# Tuning a nanobody against a helical face of a DUF1311 protein

This nanobody covered a mostly helical surface of a DUF1311 domain-containing protein from Pseudomonadota, where charged and polar side chains lie beside a patch of tyrosine and leucine. Nothing was tested at the bench: all structures and binding effects here are model predictions.

Target sequence: MKRFIPVLFCLLAVPAQALDCRQASSTPDIEQCARMTQEKTEQQLNTVYRRVLKQVEAVSANPETEEQGALKKNFIEAQRLWVKFREADCRNVYSYWSGGTIRGTMYLGCMQSRAEQRIKELQQFVENQ

Starting nanobody: QVQLQQSGGGLVQAGGSLRLSCAASGRTSSVYTMGWFRQAPGKEREFVGGIYLSVGLTTYADSVRGRFTISRDDAKATVYLQMNSLKPEDTAVYYCATTGDKPTGFRPENMAIWGQGTQVTVSS

Modelled complex:
Amino acid sequence: MKRFIPVLFCLLAVPAQALDCRQASSTPDIEQCARMTQEKTEQQLNTVYRRVLKQVEAVSANPETEEQGALKKNFIEAQRLWVKFREADCRNVYSYWSGGTIRGTMYLGCMQSRAEQRIKELQQFVENQ
Amino acid sequence: QVQLQQSGGGLVQAGGSLRLSCAASGRTSSVYTMGWFRQAPGKEREFVGGIYLSVGLTTYADSVRGRFTISRDDAKATVYLQMNSLKPEDTAVYYCATTGDKPTGFRPENMAIWGQGTQVTVSS
Repeated sequence: MKRFIPVLFCLLAVPAQALDCRQASSTPDIEQCARMTQEKTEQQLNTVYRRVLKQVEAVSANPETEEQGALKKNFIEAQRLWVKFREADCRNVYSYWSGGTIRGTMYLGCMQSRAEQRIKELQQFVENQ
Repeated sequence: QVQLQQSGGGLVQAGGSLRLSCAASGRTSSVYTMGWFRQAPGKEREFVGGIYLSVGLTTYADSVRGRFTISRDDAKATVYLQMNSLKPEDTAVYYCATTGDKPTGFRPENMAIWGQGTQVTVSS
């Protein structure tokens, strides 16, 4: 009698492979990498904005002029308008690429590029004072 | 000026489905993102998925990709989270949140406005 040893084929639950952005090649993976990079830049923008806003708040708290008293409000409004502008501008990029599979990556790239430029502008605001 | 009202949730068995709703009210024309987050007991709040409302681009955490789907009804200013193939690990309080007119993205620390939270419990 030949004894059949049942081969227990253990279906290893392959853990969801972590996305490696150095090797991303599919459109969904490239887009997710663009999202992660854009979100990292957004965090940097938020950090810089909050730091500059604190300096602006200090000026408006002890103003030497009426314009300095209004500076905080106007500074916050300028940033809100910039956010609105960026959304509209990058929506045009998304629409321009809407016939292709890379439109999400192009939108995220636009959002990131605008944030990088805004970081520089905010840093210059306090450096030129 | 923006409020988020959540609905849906509850108890479901593993493999089941639920749909969560997040209705925005107030100055919704300045709402550029809607994110879904969840917090299990003893854990930090984590990203589940989100939508860039100006373009309809959706994105998902790896743990839910393929099982969860975000959709919207612009007329009702409402975003939905359809959760399919639910697992016990999906048990958490689910929140919607938005950056409002602040910098975009889906990091919890960047969210300006949060919904009230909805319990989802997945039994095995």

Numbering is sequential along each chain, not by an antibody scheme. Every swap was in the nanobody, and each mutant was built on and compared with the running best, initially the starting design.

## CDR2 and CDR3 along the helices

The first mutant was T59V, in CDR2, where threonine lay against target R35 and hydrogen-bonded to it. Against the running best, it lost heavily on predicted affinity and was dropped. The model could not place it reliably on the target. Valine lacks the hydroxyl, and the starting interface may have had too little other support to spare that bond.

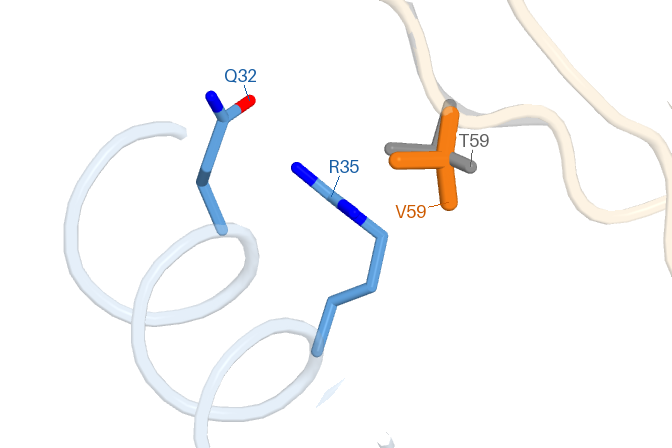
T59V overlaid on the earlier pose, with the old side chain gray, the new one orange, and target Q32 and R35 blue. Only one of the repeated predictions is pictured each time, with dashes for its possible hydrogen bonds; some don't hold up in repeat predictions, and the text doesn't count them.

K102P/R107S changed CDR3, where K102 had no stable contact and R107 rested on target Q43. The predicted effect on binding was strongly favorable, and this became the running best. P102 nestled against target Y49, I76, Q79 and R80, while S107 hydrogen-bonded to target Q43 and, through backbone, E39. Farther off, binder Y52, Y60 and R65 gained polar links to target Q38, Q32 and D29, respectively. Proline may have stiffened the loop while adding packing, but this mutant alone could not divide the credit.

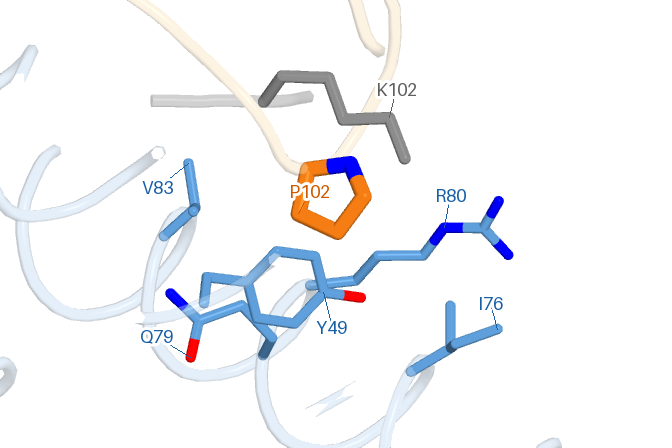
K102P with target Y49, I76, Q79, R80 and V83.

S54G removed a CDR2 side chain that hydrogen-bonded to target E87. The variant was predicted to bind about equally, so serine stayed. Glycine only grazed target E87 and R91. The bond was perhaps worth little because water can satisfy the same groups.

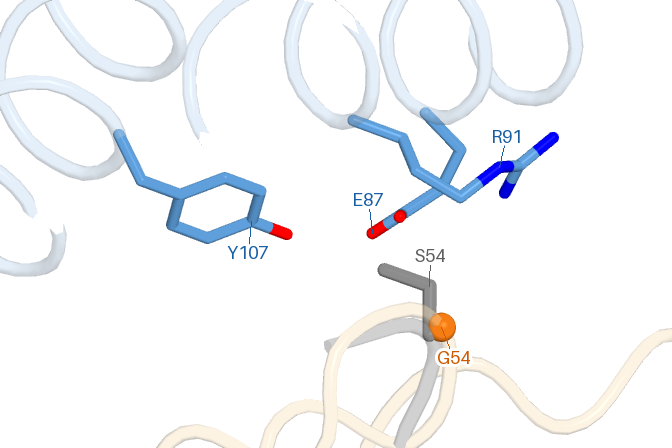
S54G near target E87, R91 and Y107.

V55L enlarged a residue tucked against target R91, Y94 and Y107. For predicted binding, it was detrimental, and valine was kept. Leucine reached the same partners, and binder S54 and F106 gained contacts, but binder Y52 came off target Y107 and binder D62 lost its bond to target Q32. The extra length probably shifted the surrounding fit.

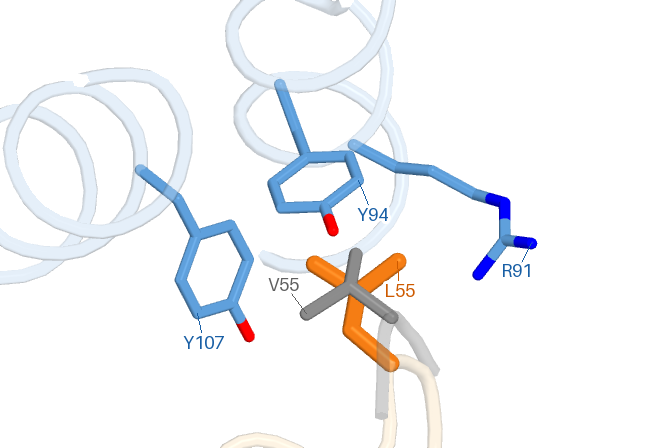
V55L beside target R91, Y94 and Y107.

P102K put lysine back where proline met target Y49, I76, Q79 and R80, leaving binder S107 in place. Against the running best, it lost badly on computed affinity. Lysine merely brushed target V83, and despite some gains elsewhere, binder D101 lost its backbone bond to target R80 and binder R65 its salt bridge to target D29. This isolated a large contribution from proline, plausibly through compact packing and loop rigidity, and P102 stayed.

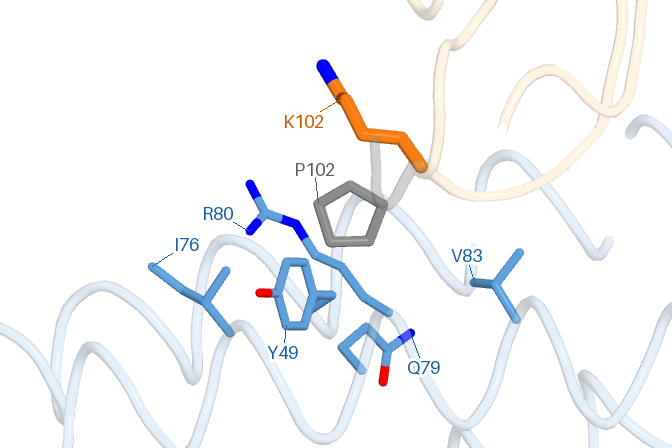
P102K with target Y49, I76, Q79, R80 and V83.

L57N placed an amide where leucine covered target G104, Y107 and L108. The variant was expected to bind worse and was set aside. Asparagine hydrogen-bonded to target E31 instead, and framework links to target Q32 and D29 disappeared. The new bond apparently did not repay the loss of hydrophobic burial.

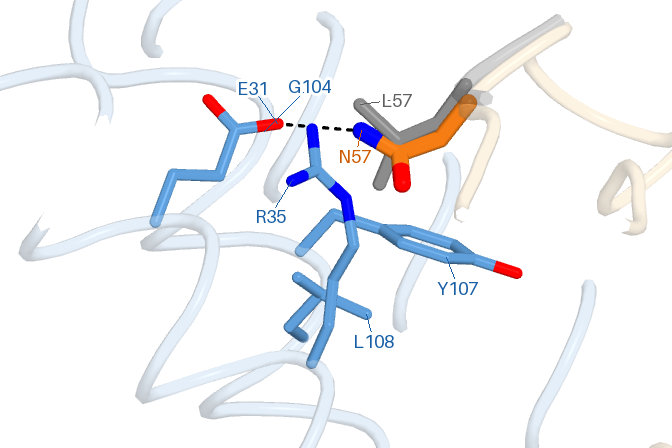
L57N among target E31, R35, G104, Y107 and L108.

F106Y added a hydroxyl to a CDR3 residue that held target E39 through a backbone hydrogen bond. The modelled effect on binding was unfavorable, so phenylalanine remained. Tyrosine scarcely reached E39, and binder Y60, D62 and R65 lost contacts with target Q32. The binder may have shifted, though the contacts do not show why a hydroxyl would cause that.

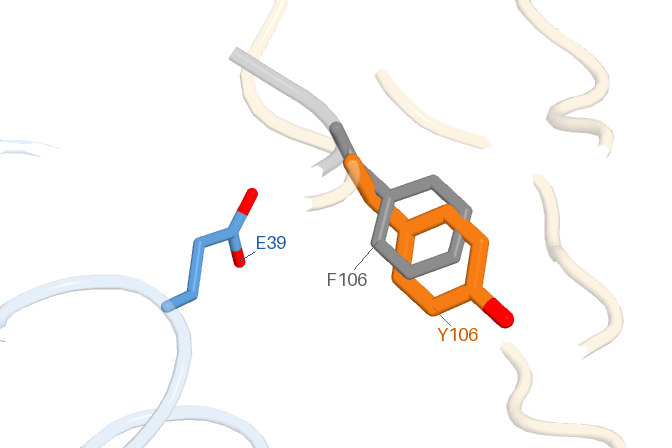
F106Y next to target E39.

V55W/P103Y put aromatics in both loops, replacing the valine on target R91, Y94 and Y107 and a proline that skimmed target N46. For predicted binding, the pair was severely detrimental and was discarded. No trustworthy pose emerged. Crowding by tryptophan would fit the V55L result, but either swap could have been responsible.

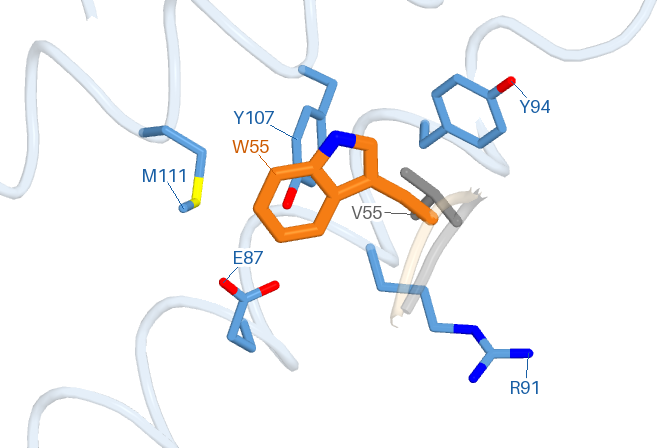
V55W overlaid on the earlier pose, with target E87, R91, Y94, Y107 and M111.

## CDR3 near target Q43, N46 and R50

P103I changed only that proline, with its glancing contact to target N46. Against the running best, it won on predicted affinity and was carried forward. Isoleucine lay across target N46, Y49 and R50, and binder T104 gained packing on target E42. A branched hydrocarbon likely suited the tyrosine ring and the aliphatic stem of arginine, surfaces proline had left uncovered.

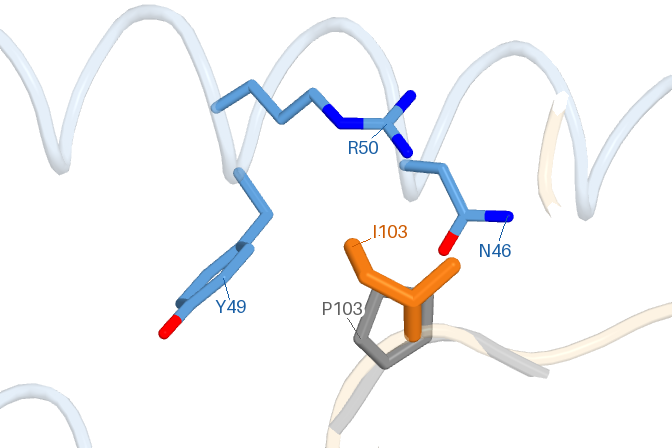
P103I with target N46, Y49 and R50.

I103Q/S107Q replaced that isoleucine along with the serine bonded to target E39 and Q43. The variant was predicted to bind far worse and was not kept. Q103 still touched target N46 and hydrogen-bonded to R50 but left Y49. Q107 kept a bond to target E39 but lost the backbone bond there and the bond to Q43. Reduced packing and greater side-chain flexibility could both have cost, and neither swap was tested alone.

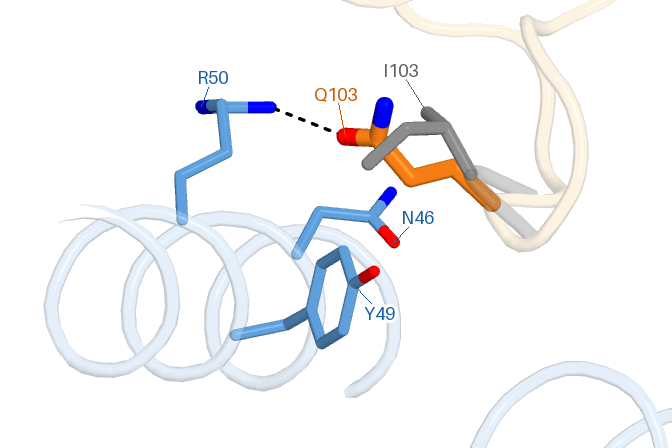
I103Q with target N46, Y49 and R50.

## The center and rim of the footprint

Y52D/G105F replaced a tyrosine that bonded to target Q38 and leaned on Y107 and L108, plus a glycine lightly touching target E39 and E42. The computed effect on binding was strongly unfavorable, and the mutant was dropped. The model found no dependable pose. Aspartate may have been ill suited to the nonpolar patch, or phenylalanine may have distorted CDR3.

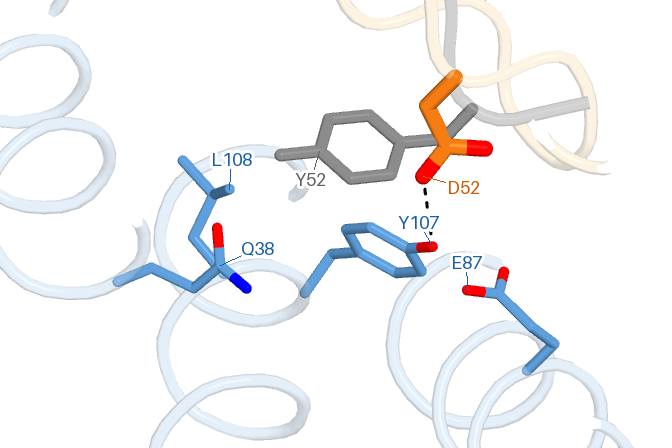
Y52D overlaid near target Q38, E87, Y107 and L108.

V31I lengthened a CDR1 residue with no lasting target contact. As far as predicted binding went, it was neutral, and valine stayed. Isoleucine did not engage the target either, which probably explains the tie, although binder D101 lost its backbone bond to target R80.

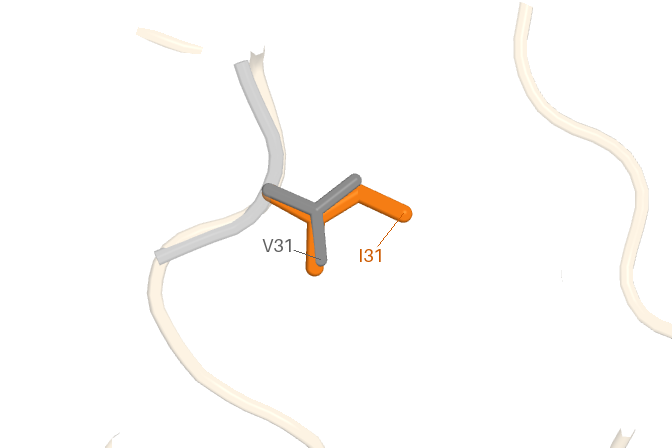
V31I, with no target residue near enough to draw.

E109A trimmed a CDR3 glutamate that only just reached target Q43. It tied with the running best on modelled affinity and was not adopted. Alanine made no steady contact, and binder S107 lost hydrogen bonds to target E39 and Q43, suggesting that those particular bonds added little.

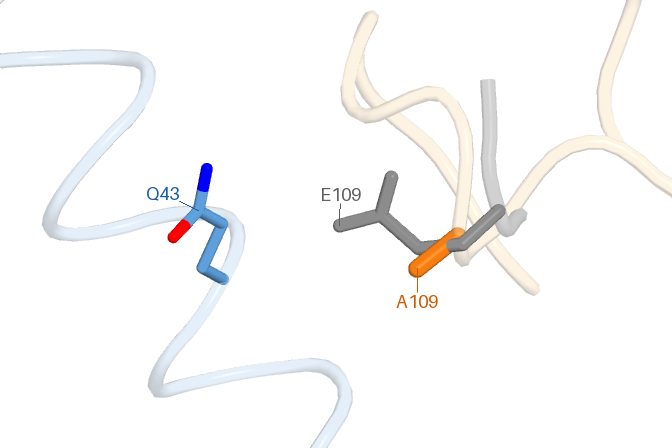
E109A near target Q43.

T104H altered a threonine that hydrogen-bonded to target E42, sat against E42 and V83, and made a backbone bond to N46. The variant was expected to bind much worse, so threonine was retained. Histidine reached target M111 and bonded to E87, but gave up V83 and the E42 bond. Binder D101, I103 and S107 also lost contacts, so the larger ring probably pushed CDR3 out of position.

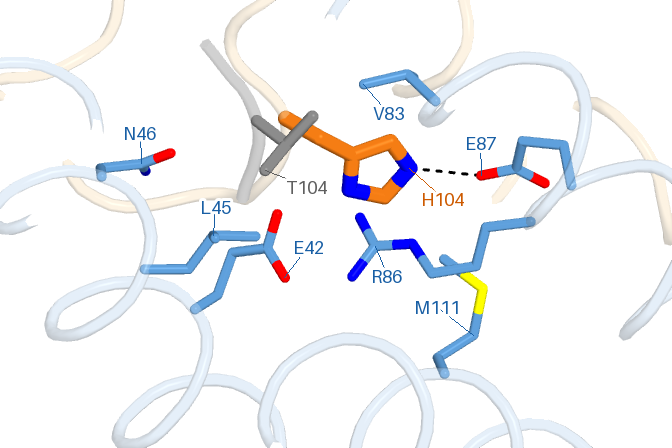
T104H among target E42, N46, V83, E87 and M111.

T59V was then tried on the current background, where threonine still touched and hydrogen-bonded to target R35. The predicted effect on binding was favorable, making it the running best. Valine kept the packing on R35 without the bond, and no new contact explains the gain. With CDR3 and the framework better anchored, the hydroxyl may have become dispensable, and a methyl is cheaper to remove from water. The same swap thus had opposite predicted effects in two backgrounds.

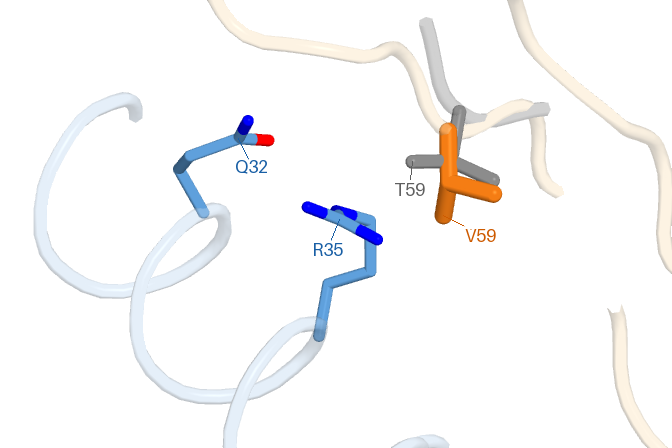
T59V beside target Q32 and R35.

P102F put an aromatic ring where proline rested on target Y49, Q79 and R80. For computed binding, it was detrimental, and proline stayed. Phenylalanine covered those residues plus target I76, but binder D101 lost its packing and backbone bond with target R80. As with lysine, the loop probably missed proline's backbone constraint, and extra surface did not compensate.

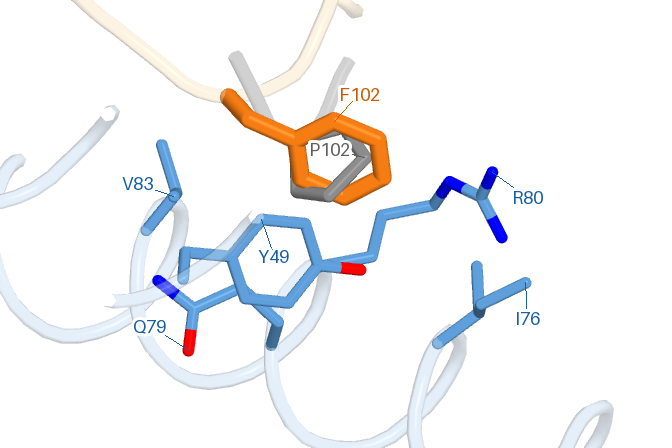
P102F with target Y49, I76, Q79, R80 and V83.

## The interface as a whole

The best design overall was T59V/K102P/P103I/R107S. It was predicted to bind far better than the start, with a confidently modelled interface.

Final nanobody: QVQLQQSGGGLVQAGGSLRLSCAASGRTSSVYTMGWFRQAPGKEREFVGGIYLSVGLTVYADSVRGRFTISRDDAKATVYLQMNSLKPEDTAVYYCATTGDPITGFSPENMAIWGQGTQVTVSS

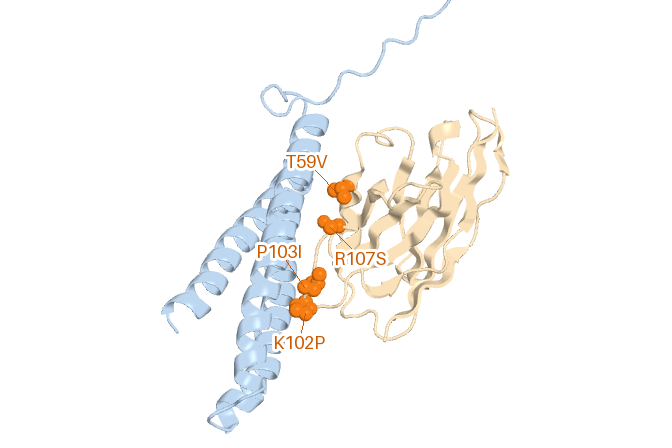
The final complex, with the target pale blue, the binder pale orange, and side chains that differ from the start as orange spheres.

The predictions favored a closely fitted CDR3: proline at binder position 102 against target Y49, Q79 and R80, a branched hydrophobe at 103 across target N46, Y49 and R50, and compact threonine at 104 by target E42 and V83. Binder F106 and S107 supplied backbone bonds to target E39, though the serine's own contribution was never isolated.

In CDR2, they favored valine at 55 and leucine at 57 on the patch around target Y94, Y107 and L108, with binder Y52 retained alongside. Valine at 59 helped only in the background with the remodelled CDR3. The swaps tried at binder 31, 54 and 109 made little difference.

The predictions argued against extra bulk at binder 55 or 104, a polar residue at 57, tyrosine at 106, and replacing P102. On this surface, a new hydrogen bond did not pay when it came at the cost of packing and neighboring contacts.